A nanobody against an Htaa domain, edit by edit

The target is an Htaa domain-containing protein from Actinomycetes, possibly just one domain of it: MNLTWTIRRSFVDYVERSGGSVEASDGAHRSADGFVFETVESNAHSARYRGTVRFRAHGGLLDVIVADPQVRFEGAGGTIAVRASEDPSDPPVVLARVGEPDAAGAPQLRLTVDGARLLGDVYSPGELLDPFRAAGEDA

The starting binder is a 115-residue nanobody: QVQLQESGGGLVQAGGSLRLSCAVSGITFSGSNMYWYRQAPGKQRELVAIITRTGRTKYADSAKGRFTISRDNTKNTVYLQMDNLKPEDTAVYYCNANKKATEYWGQGTQVTVSS

Structure prediction before any mutation:
Amino acid sequence: MNLTWTIRRSFVDYVERSGGSVEASDGAHRSADGFVFETVESNAHSARYRGTVRFRAHGGLLDVIVADPQVRFEGAGGTIAVRASEDPSDPPVVLARVGEPDAAGAPQLRLTVDGARLLGDVYSPGELLDPFRAAGEDA
Amino acid sequence: QVQLQESGGGLVQAGGSLRLSCAVSGITFSGSNMYWYRQAPGKQRELVAIITRTGRTKYADSAKGRFTISRDNTKNTVYLQMDNLKPEDTAVYYCNANKKATEYWGQGTQVTVSS
Repeated sequence: MNLTWTIRRSFVDYVERSGGSVEASDGAHRSADGFVFETVESNAHSARYRGTVRFRAHGGLLDVIVADPQVRFEGAGGTIAVRASEDPSDPPVVLARVGEPDAAGAPQLRLTVDGARLLGDVYSPGELLDPFRAAGEDA
Repeated sequence: QVQLQESGGGLVQAGGSLRLSCAVSGITFSGSNMYWYRQAPGKQRELVAIITRTGRTKYADSAKGRFTISRDNTKNTVYLQMDNLKPEDTAVYYCNANKKATEYWGQGTQVTVSS
């Protein structure tokens, strides 16, 4: 099942209103429901996805890469980590912690300190990202 | 109401210095990224410098080594120290704040560098 994720709609809107760009590539594409990342591997403990979403604004001084998401499941919670650079050998950054689902079953993603820095300090640690969906309807 | 008020602009001879200030009210200043932009007549507005809510700074190439952005969270004010000014620095300078992906703009202050 592919990962469908808007990351954070307000961030996407901000970059585009600033005259910047938000581009999906390398196994990711943009859909009406968010960015869709291709599944590489999925099991009871983790899921690995392929694809890149890149945000650019302010003449390149904001340049944010969210690539190859990795979700790890740890009891009722977990983490989502991403590669923050073009170099595939760079280790993933834990972007957010996955909390218990809300009443609608959606995961609650709260930014880590490293995640807030990755997004250019636009948000503080502990702020919510948009939930992802791991159930793909595409096939 | 969010207000950003720039001050410190004016006329200065080439090689001189100016310090711009931008006083911010109506938002939590310490939680905002702060920016200085400039716009010369007939040109697109360009970013000059960034200081993030955590104090990290970045500069456009045209500003590096001459301009210094700083902030004072106790005064809710961001500054741009501009040294070794050149006629090419003549522009309206704008203060901008970004908090939670919402942008706020000042009205600008004119800087004119005479040769």

The site on the target combines helical residues, including S10, Y14, R17 and R117, with H58, the strand residue L61 and a loop running from G120 to E127. Both chains are numbered sequentially, without an antibody numbering scheme. Every structure and binding effect described here is computed, not measured. Each trial edits the current lead, initially the starting design, and is compared with it.

Trial 1 is N98H, in the binder's CDR3, where asparagine hydrogen-bonds to and rests against target Y14. The calculation strongly disfavors it. No reliable pose emerges, perhaps because the ring cannot make that bond in the same space.

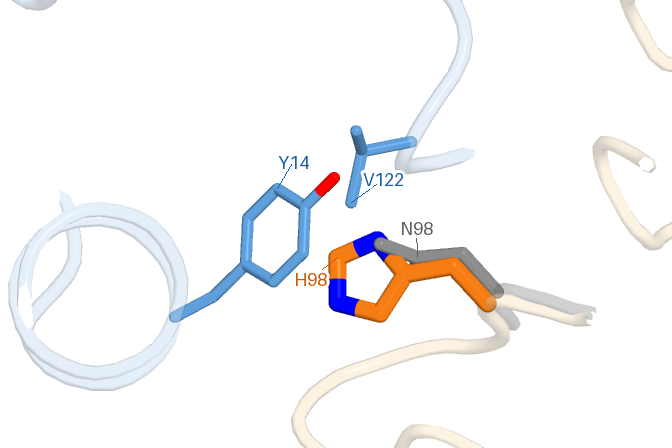
N98H laid onto the earlier design's pose near Y14 and V122, with the old side chain gray, the new one orange and target residues blue. Only one of the repeated predictions is pictured each time, with dashes for its possible hydrogen bonds; only those that persist from model to model count as bonds in the text.

Trial 2, A101V, enlarges a CDR3 alanine that nestles against target S10, Y14 and Y123 while its backbone hydrogen-bonds to R17. The result is a large predicted loss. The model cannot place the binder with confidence, suggesting that this niche has no room for two more methyl groups.

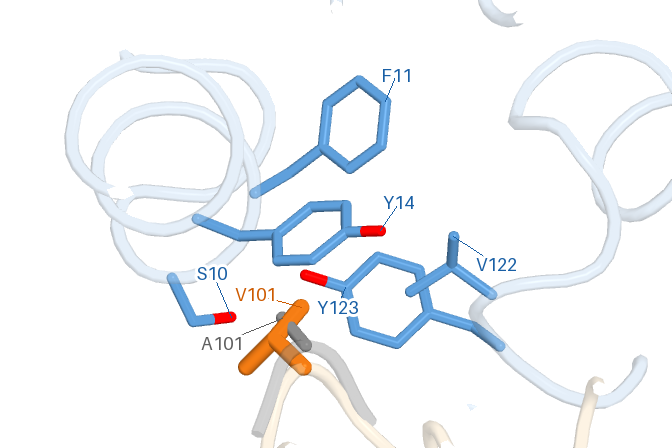
A101V with target S10, F11, Y14, V122 and Y123.

Trial 3, T57I, replaces a CDR2 threonine that has no steady contact with the target. The calculation favors it, and it becomes the current lead. Isoleucine makes no steady contact either, so the contacts do not explain the gain.

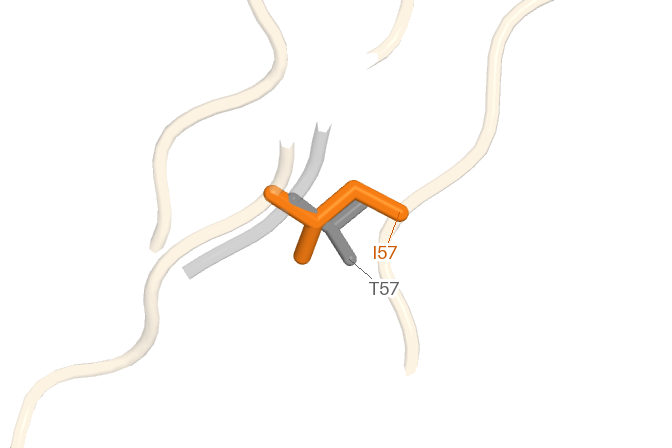
T57I, with no target residue close enough to draw.

Trial 4 is T54Q. This CDR2 threonine lies against target D121 and hydrogen-bonds to it. By the model, the variant is much less likely to bind. Its position is uncertain; glutamine can also donate a hydrogen bond, but probably overshoots a partner this close.

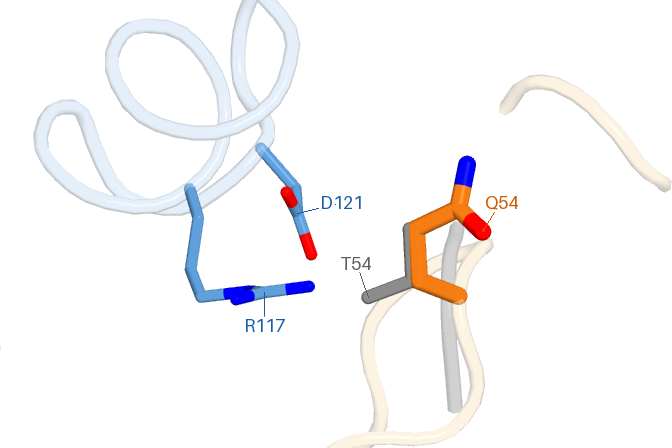
T54Q beside target R117 and D121.

Trial 5, K58I, changes a CDR2 lysine that touches target L61 and hydrogen-bonds to its backbone. The predicted loss is large, and no dependable pose remains. Isoleucine might seem a natural partner for leucine, but its side chain cannot supply the hydrogen bond, which may be the more valuable contact.

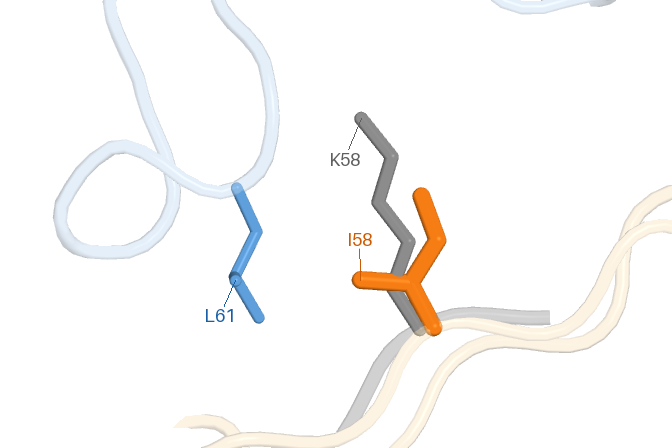
K58I beside target L61.

Trial 6 is K100Y, in CDR3. The lysine lies along target Y123 and E127, and its backbone hydrogen-bonds to that of V122. The edit is heavily disfavored by the calculation. With no trustworthy pose to inspect, a reasonable guess is that a rigid, neutral ring suits the acidic E127 less well than a flexible, positive chain.

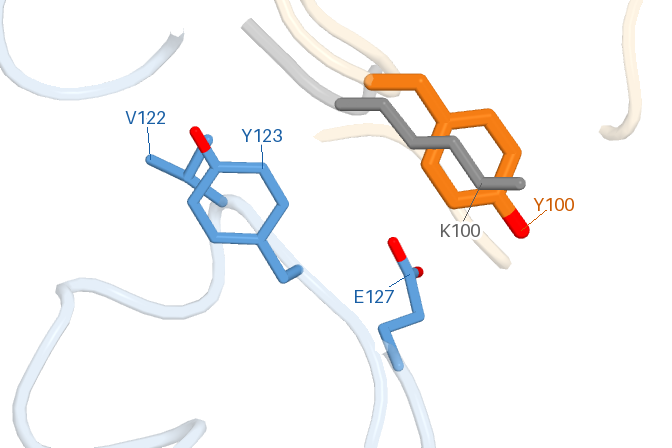
K100Y laid onto the earlier design's pose, with target V122, Y123 and E127.

Trial 7 combines Y35W/R56Y. In CDR1, Y35 hydrogen-bonds to target Y14. In CDR2, R56 forms a salt bridge with target D121 and hydrogen-bonds to the backbone of R117, close to that residue's own positive charge. The pair gives a large predicted loss and no convincing pose. Added bulk at 35 or the missing salt bridge could be responsible, and this trial cannot separate them.

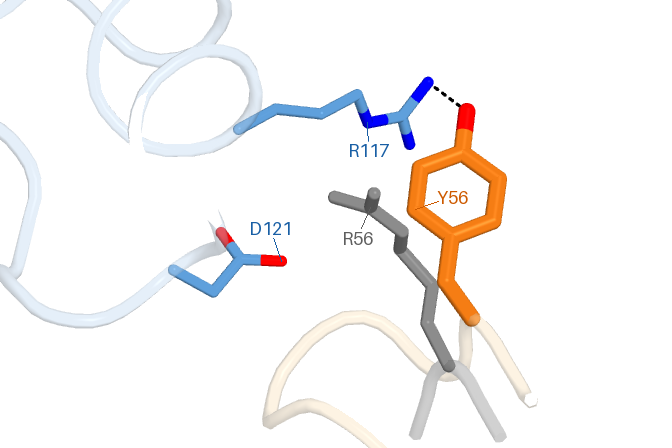
R56Y with target R117 and D121.

Trial 8 makes R56W alone, replacing the same arginine that bridges to target D121 and sits near R117. The model finds this variant far less likely to bind and does not settle on a pose. Both aromatic replacements remove a repulsion between like charges, but the salt bridge and hydrogen bond they sacrifice appear to be worth more.

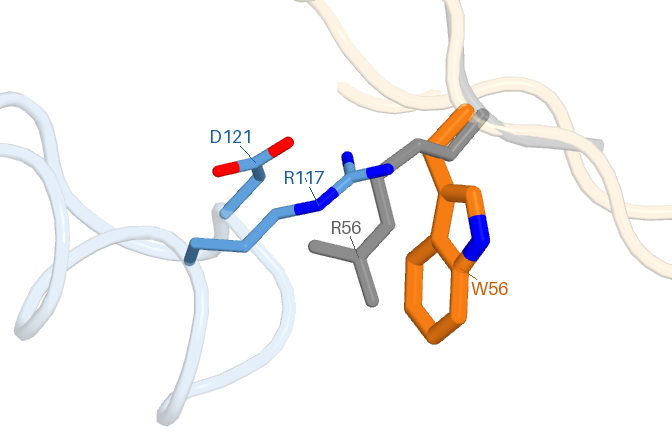
R56W with target R117 and D121.

Trial 9, Y35T/T54K, changes the binder's hydrogen-bond partners for target Y14 and D121, respectively. This is a predicted loss. T35 has no steady target contact, and K54 touches D121 without hydrogen-bonding to it. The binder's N33 and R53 also stop packing against D121, and R53 loses its salt bridge. A long lysine may disturb this crowded cluster, consistent with T54Q, though Y35T may share the blame.

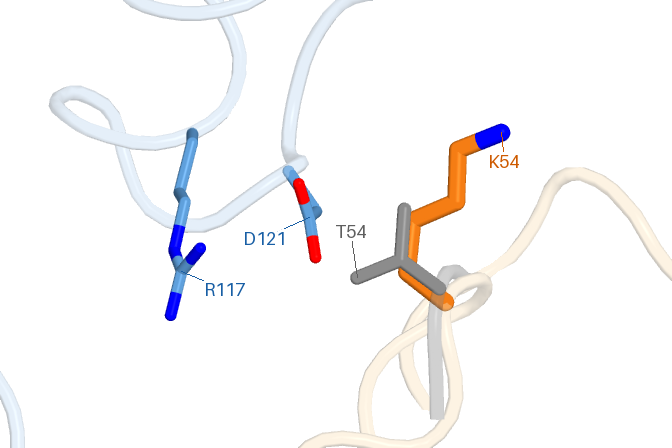
T54K beside target R117 and D121.

Trial 10 pairs I50L/R53P in CDR2. I50 rests on target L61. R53 lies against target D121 and S124, forms a salt bridge with D121 and hydrogen-bonds to the backbones of D121 and Y123. The calculation strongly disfavors the pair and yields no reliable pose. Proline cannot make those polar contacts and may distort the loop, but its effect is not isolated from that of I50L.

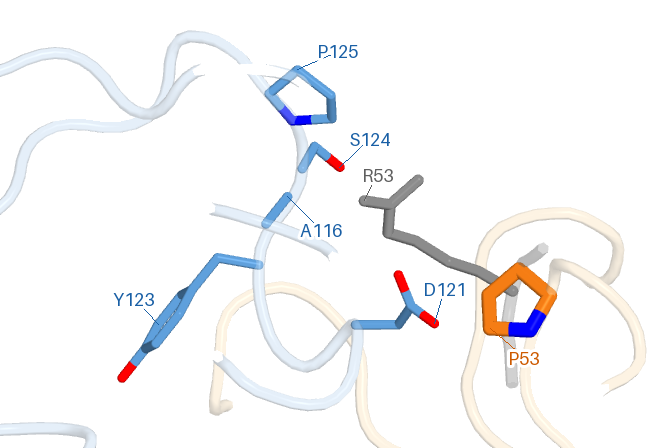
R53P with target A116, D121, Y123, S124 and P125.

Trial 11 makes Y35L alone, replacing the tyrosine that hydrogen-bonds to target Y14. The variant is more likely to bind, by the model, and becomes the current lead, carrying T57I with it. L35 only grazes target H58, so new contacts hardly account for the gain. The hydrogen bond seems dispensable, and a medium-sized nonpolar side chain may simply fit more comfortably.

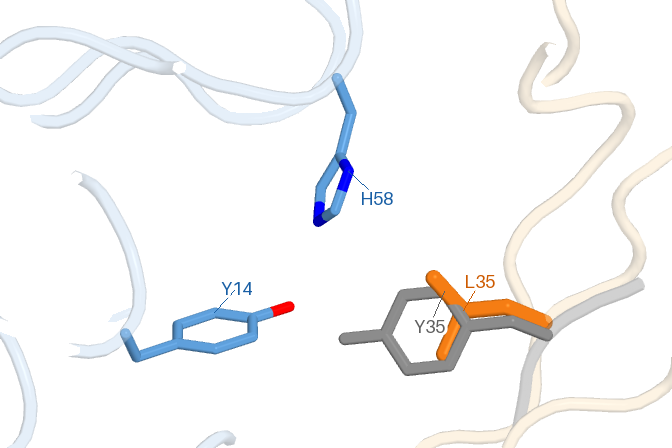
Y35L with target Y14 and H58.

Trial 12, R53L, changes the arginine that engages target D121, Y123 and S124, this time leaving I50 intact. A large predicted loss follows. The binder cannot be confidently placed, probably because leucine offers nothing to the carboxylate and backbone oxygens there.

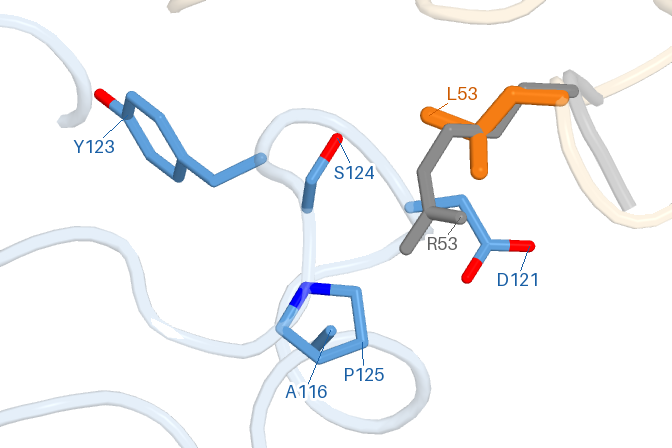
R53L with target A116, D121, Y123, S124 and P125.

Trial 13, R53Q, puts an amide in place of that arginine, with its salt bridge and backbone hydrogen bonds. The prediction is essentially unchanged, and the current lead stays. Q53 hydrogen-bonds to the backbone of target D121 and to S124. Charge therefore seems optional here, provided the side chain can reach the loop and bond to it.

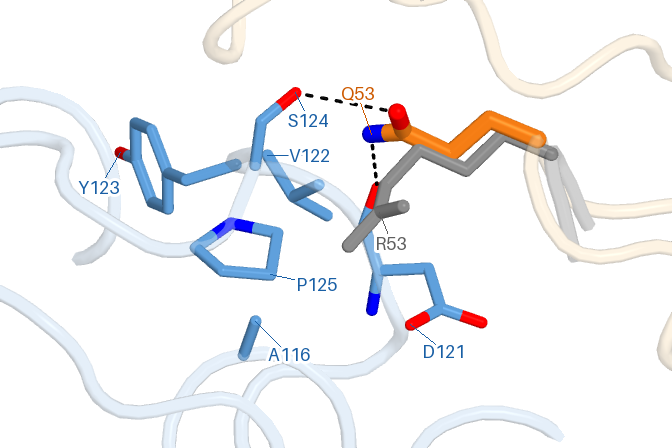
R53Q with target A116, D121, V122, Y123, S124 and P125.

Trial 14 is K99L/K100R, in CDR3. K99 just brushes target V122, while K100 shares a backbone hydrogen bond with V122 and lies along Y123 and E127. The pair brings a predicted gain and joins T57I and Y35L in the current lead. The contacts stay the same and do not explain it. Leucine may suit the nonpolar V122, or arginine's broad charged tip may suit Y123 and E127, but neither edit can be credited alone.

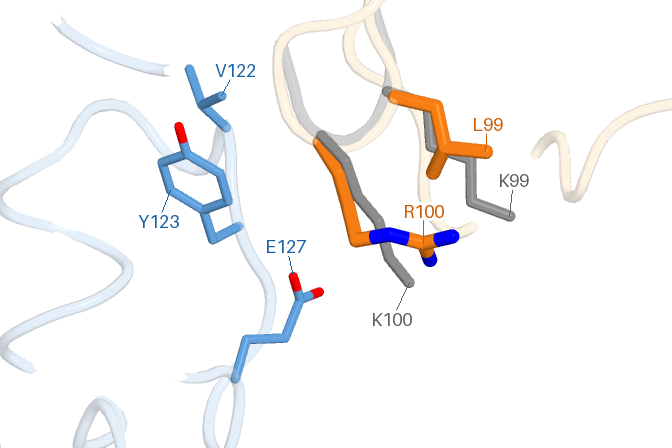
K99L/K100R with target V122, Y123 and E127.

Trial 15, R100T, shortens the arginine that spans target Y123 and E127. By the model, binding becomes much less likely. T100 keeps the backbone bond to V122 and still touches Y123, but no longer reaches E127. Taken with K100Y, this suggests that the position needs a long, positive side chain.

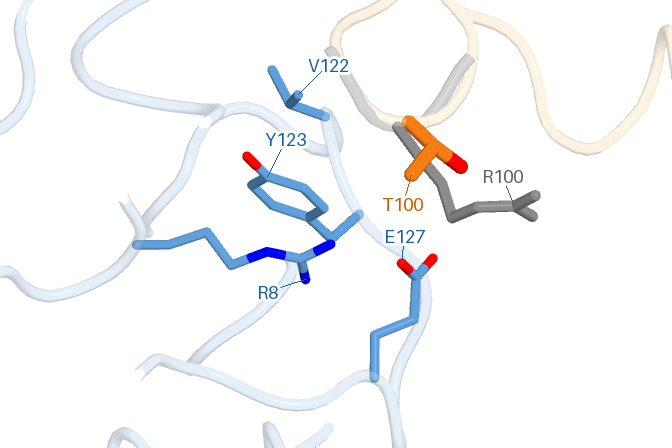
R100T with target R8, V122, Y123 and E127.

Trial 16, R53S, puts a small polar residue in place of the arginine bonded to target D121 and Y123. The calculation disfavors it by a wide margin, leaving no credible pose. Serine is probably too short to make the bonds that arginine and glutamine can, so polarity alone seems insufficient.

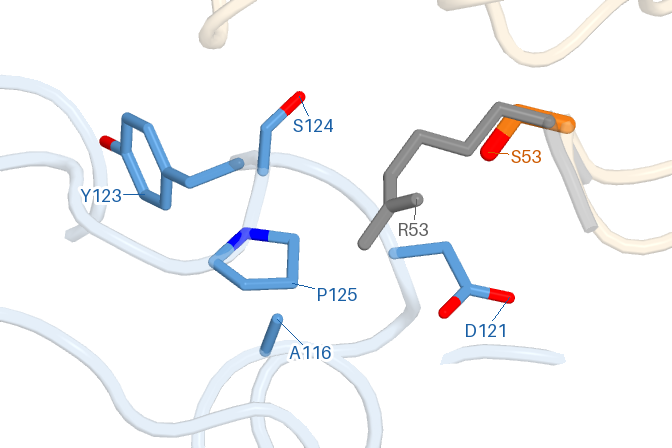
R53S with target A116, D121, Y123, S124 and P125.

The best design overall comes from trial 14 and carries Y35L/T57I/K99L/K100R: QVQLQESGGGLVQAGGSLRLSCAVSGITFSGSNMLWYRQAPGKQRELVAIITRTGRIKYADSAKGRFTISRDNTKNTVYLQMDNLKPEDTAVYYCNANLRATEYWGQGTQVTVSS

The calculation strongly favors it over the starting design and places its interface with confidence.

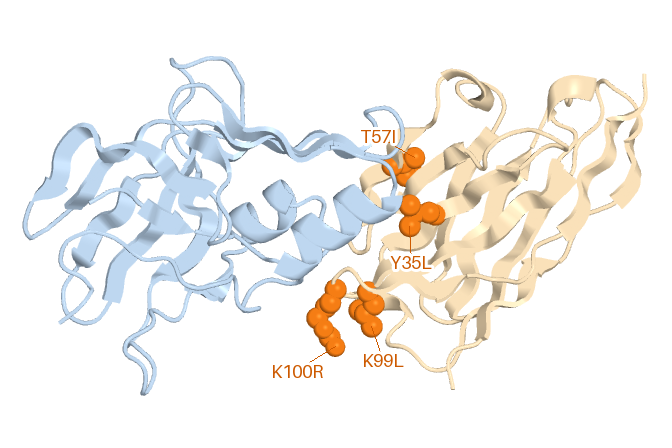
The final complex, with the target pale blue, the binder pale orange and side chains that differ from the start as orange spheres.

For this target, the predictions favor a binder that surrounds D121 with polar partners, here N33, T52, R53, T54 and R56. Binder position 54 does best with its short threonine, 56 with arginine, and 53 with a long hydrogen-bond donor, either arginine or glutamine. Around target Y14, the model prefers asparagine at 98 and a small alanine at 101, with E103 packing alongside. Position 100 calls for a long, positive side chain across target Y123 and E127, with its backbone bonded to V122. On the remaining flank, the binder's K58 bonds to the backbone of target L61, L47 covers H58 and L61, and Y37 hydrogen-bonds to H58.

The predicted gains come with nonpolar residues at binder positions that touch the target little or not at all: leucine at 35, isoleucine at 57 and, together with R100, leucine at 99. The predictions argue against adding bulk at 54, 98 or 101, putting aromatic rings at 56 or 100, trading the polar tips at 53 or 58 for hydrocarbon, and shortening 53 or 100 until they no longer reach their partners.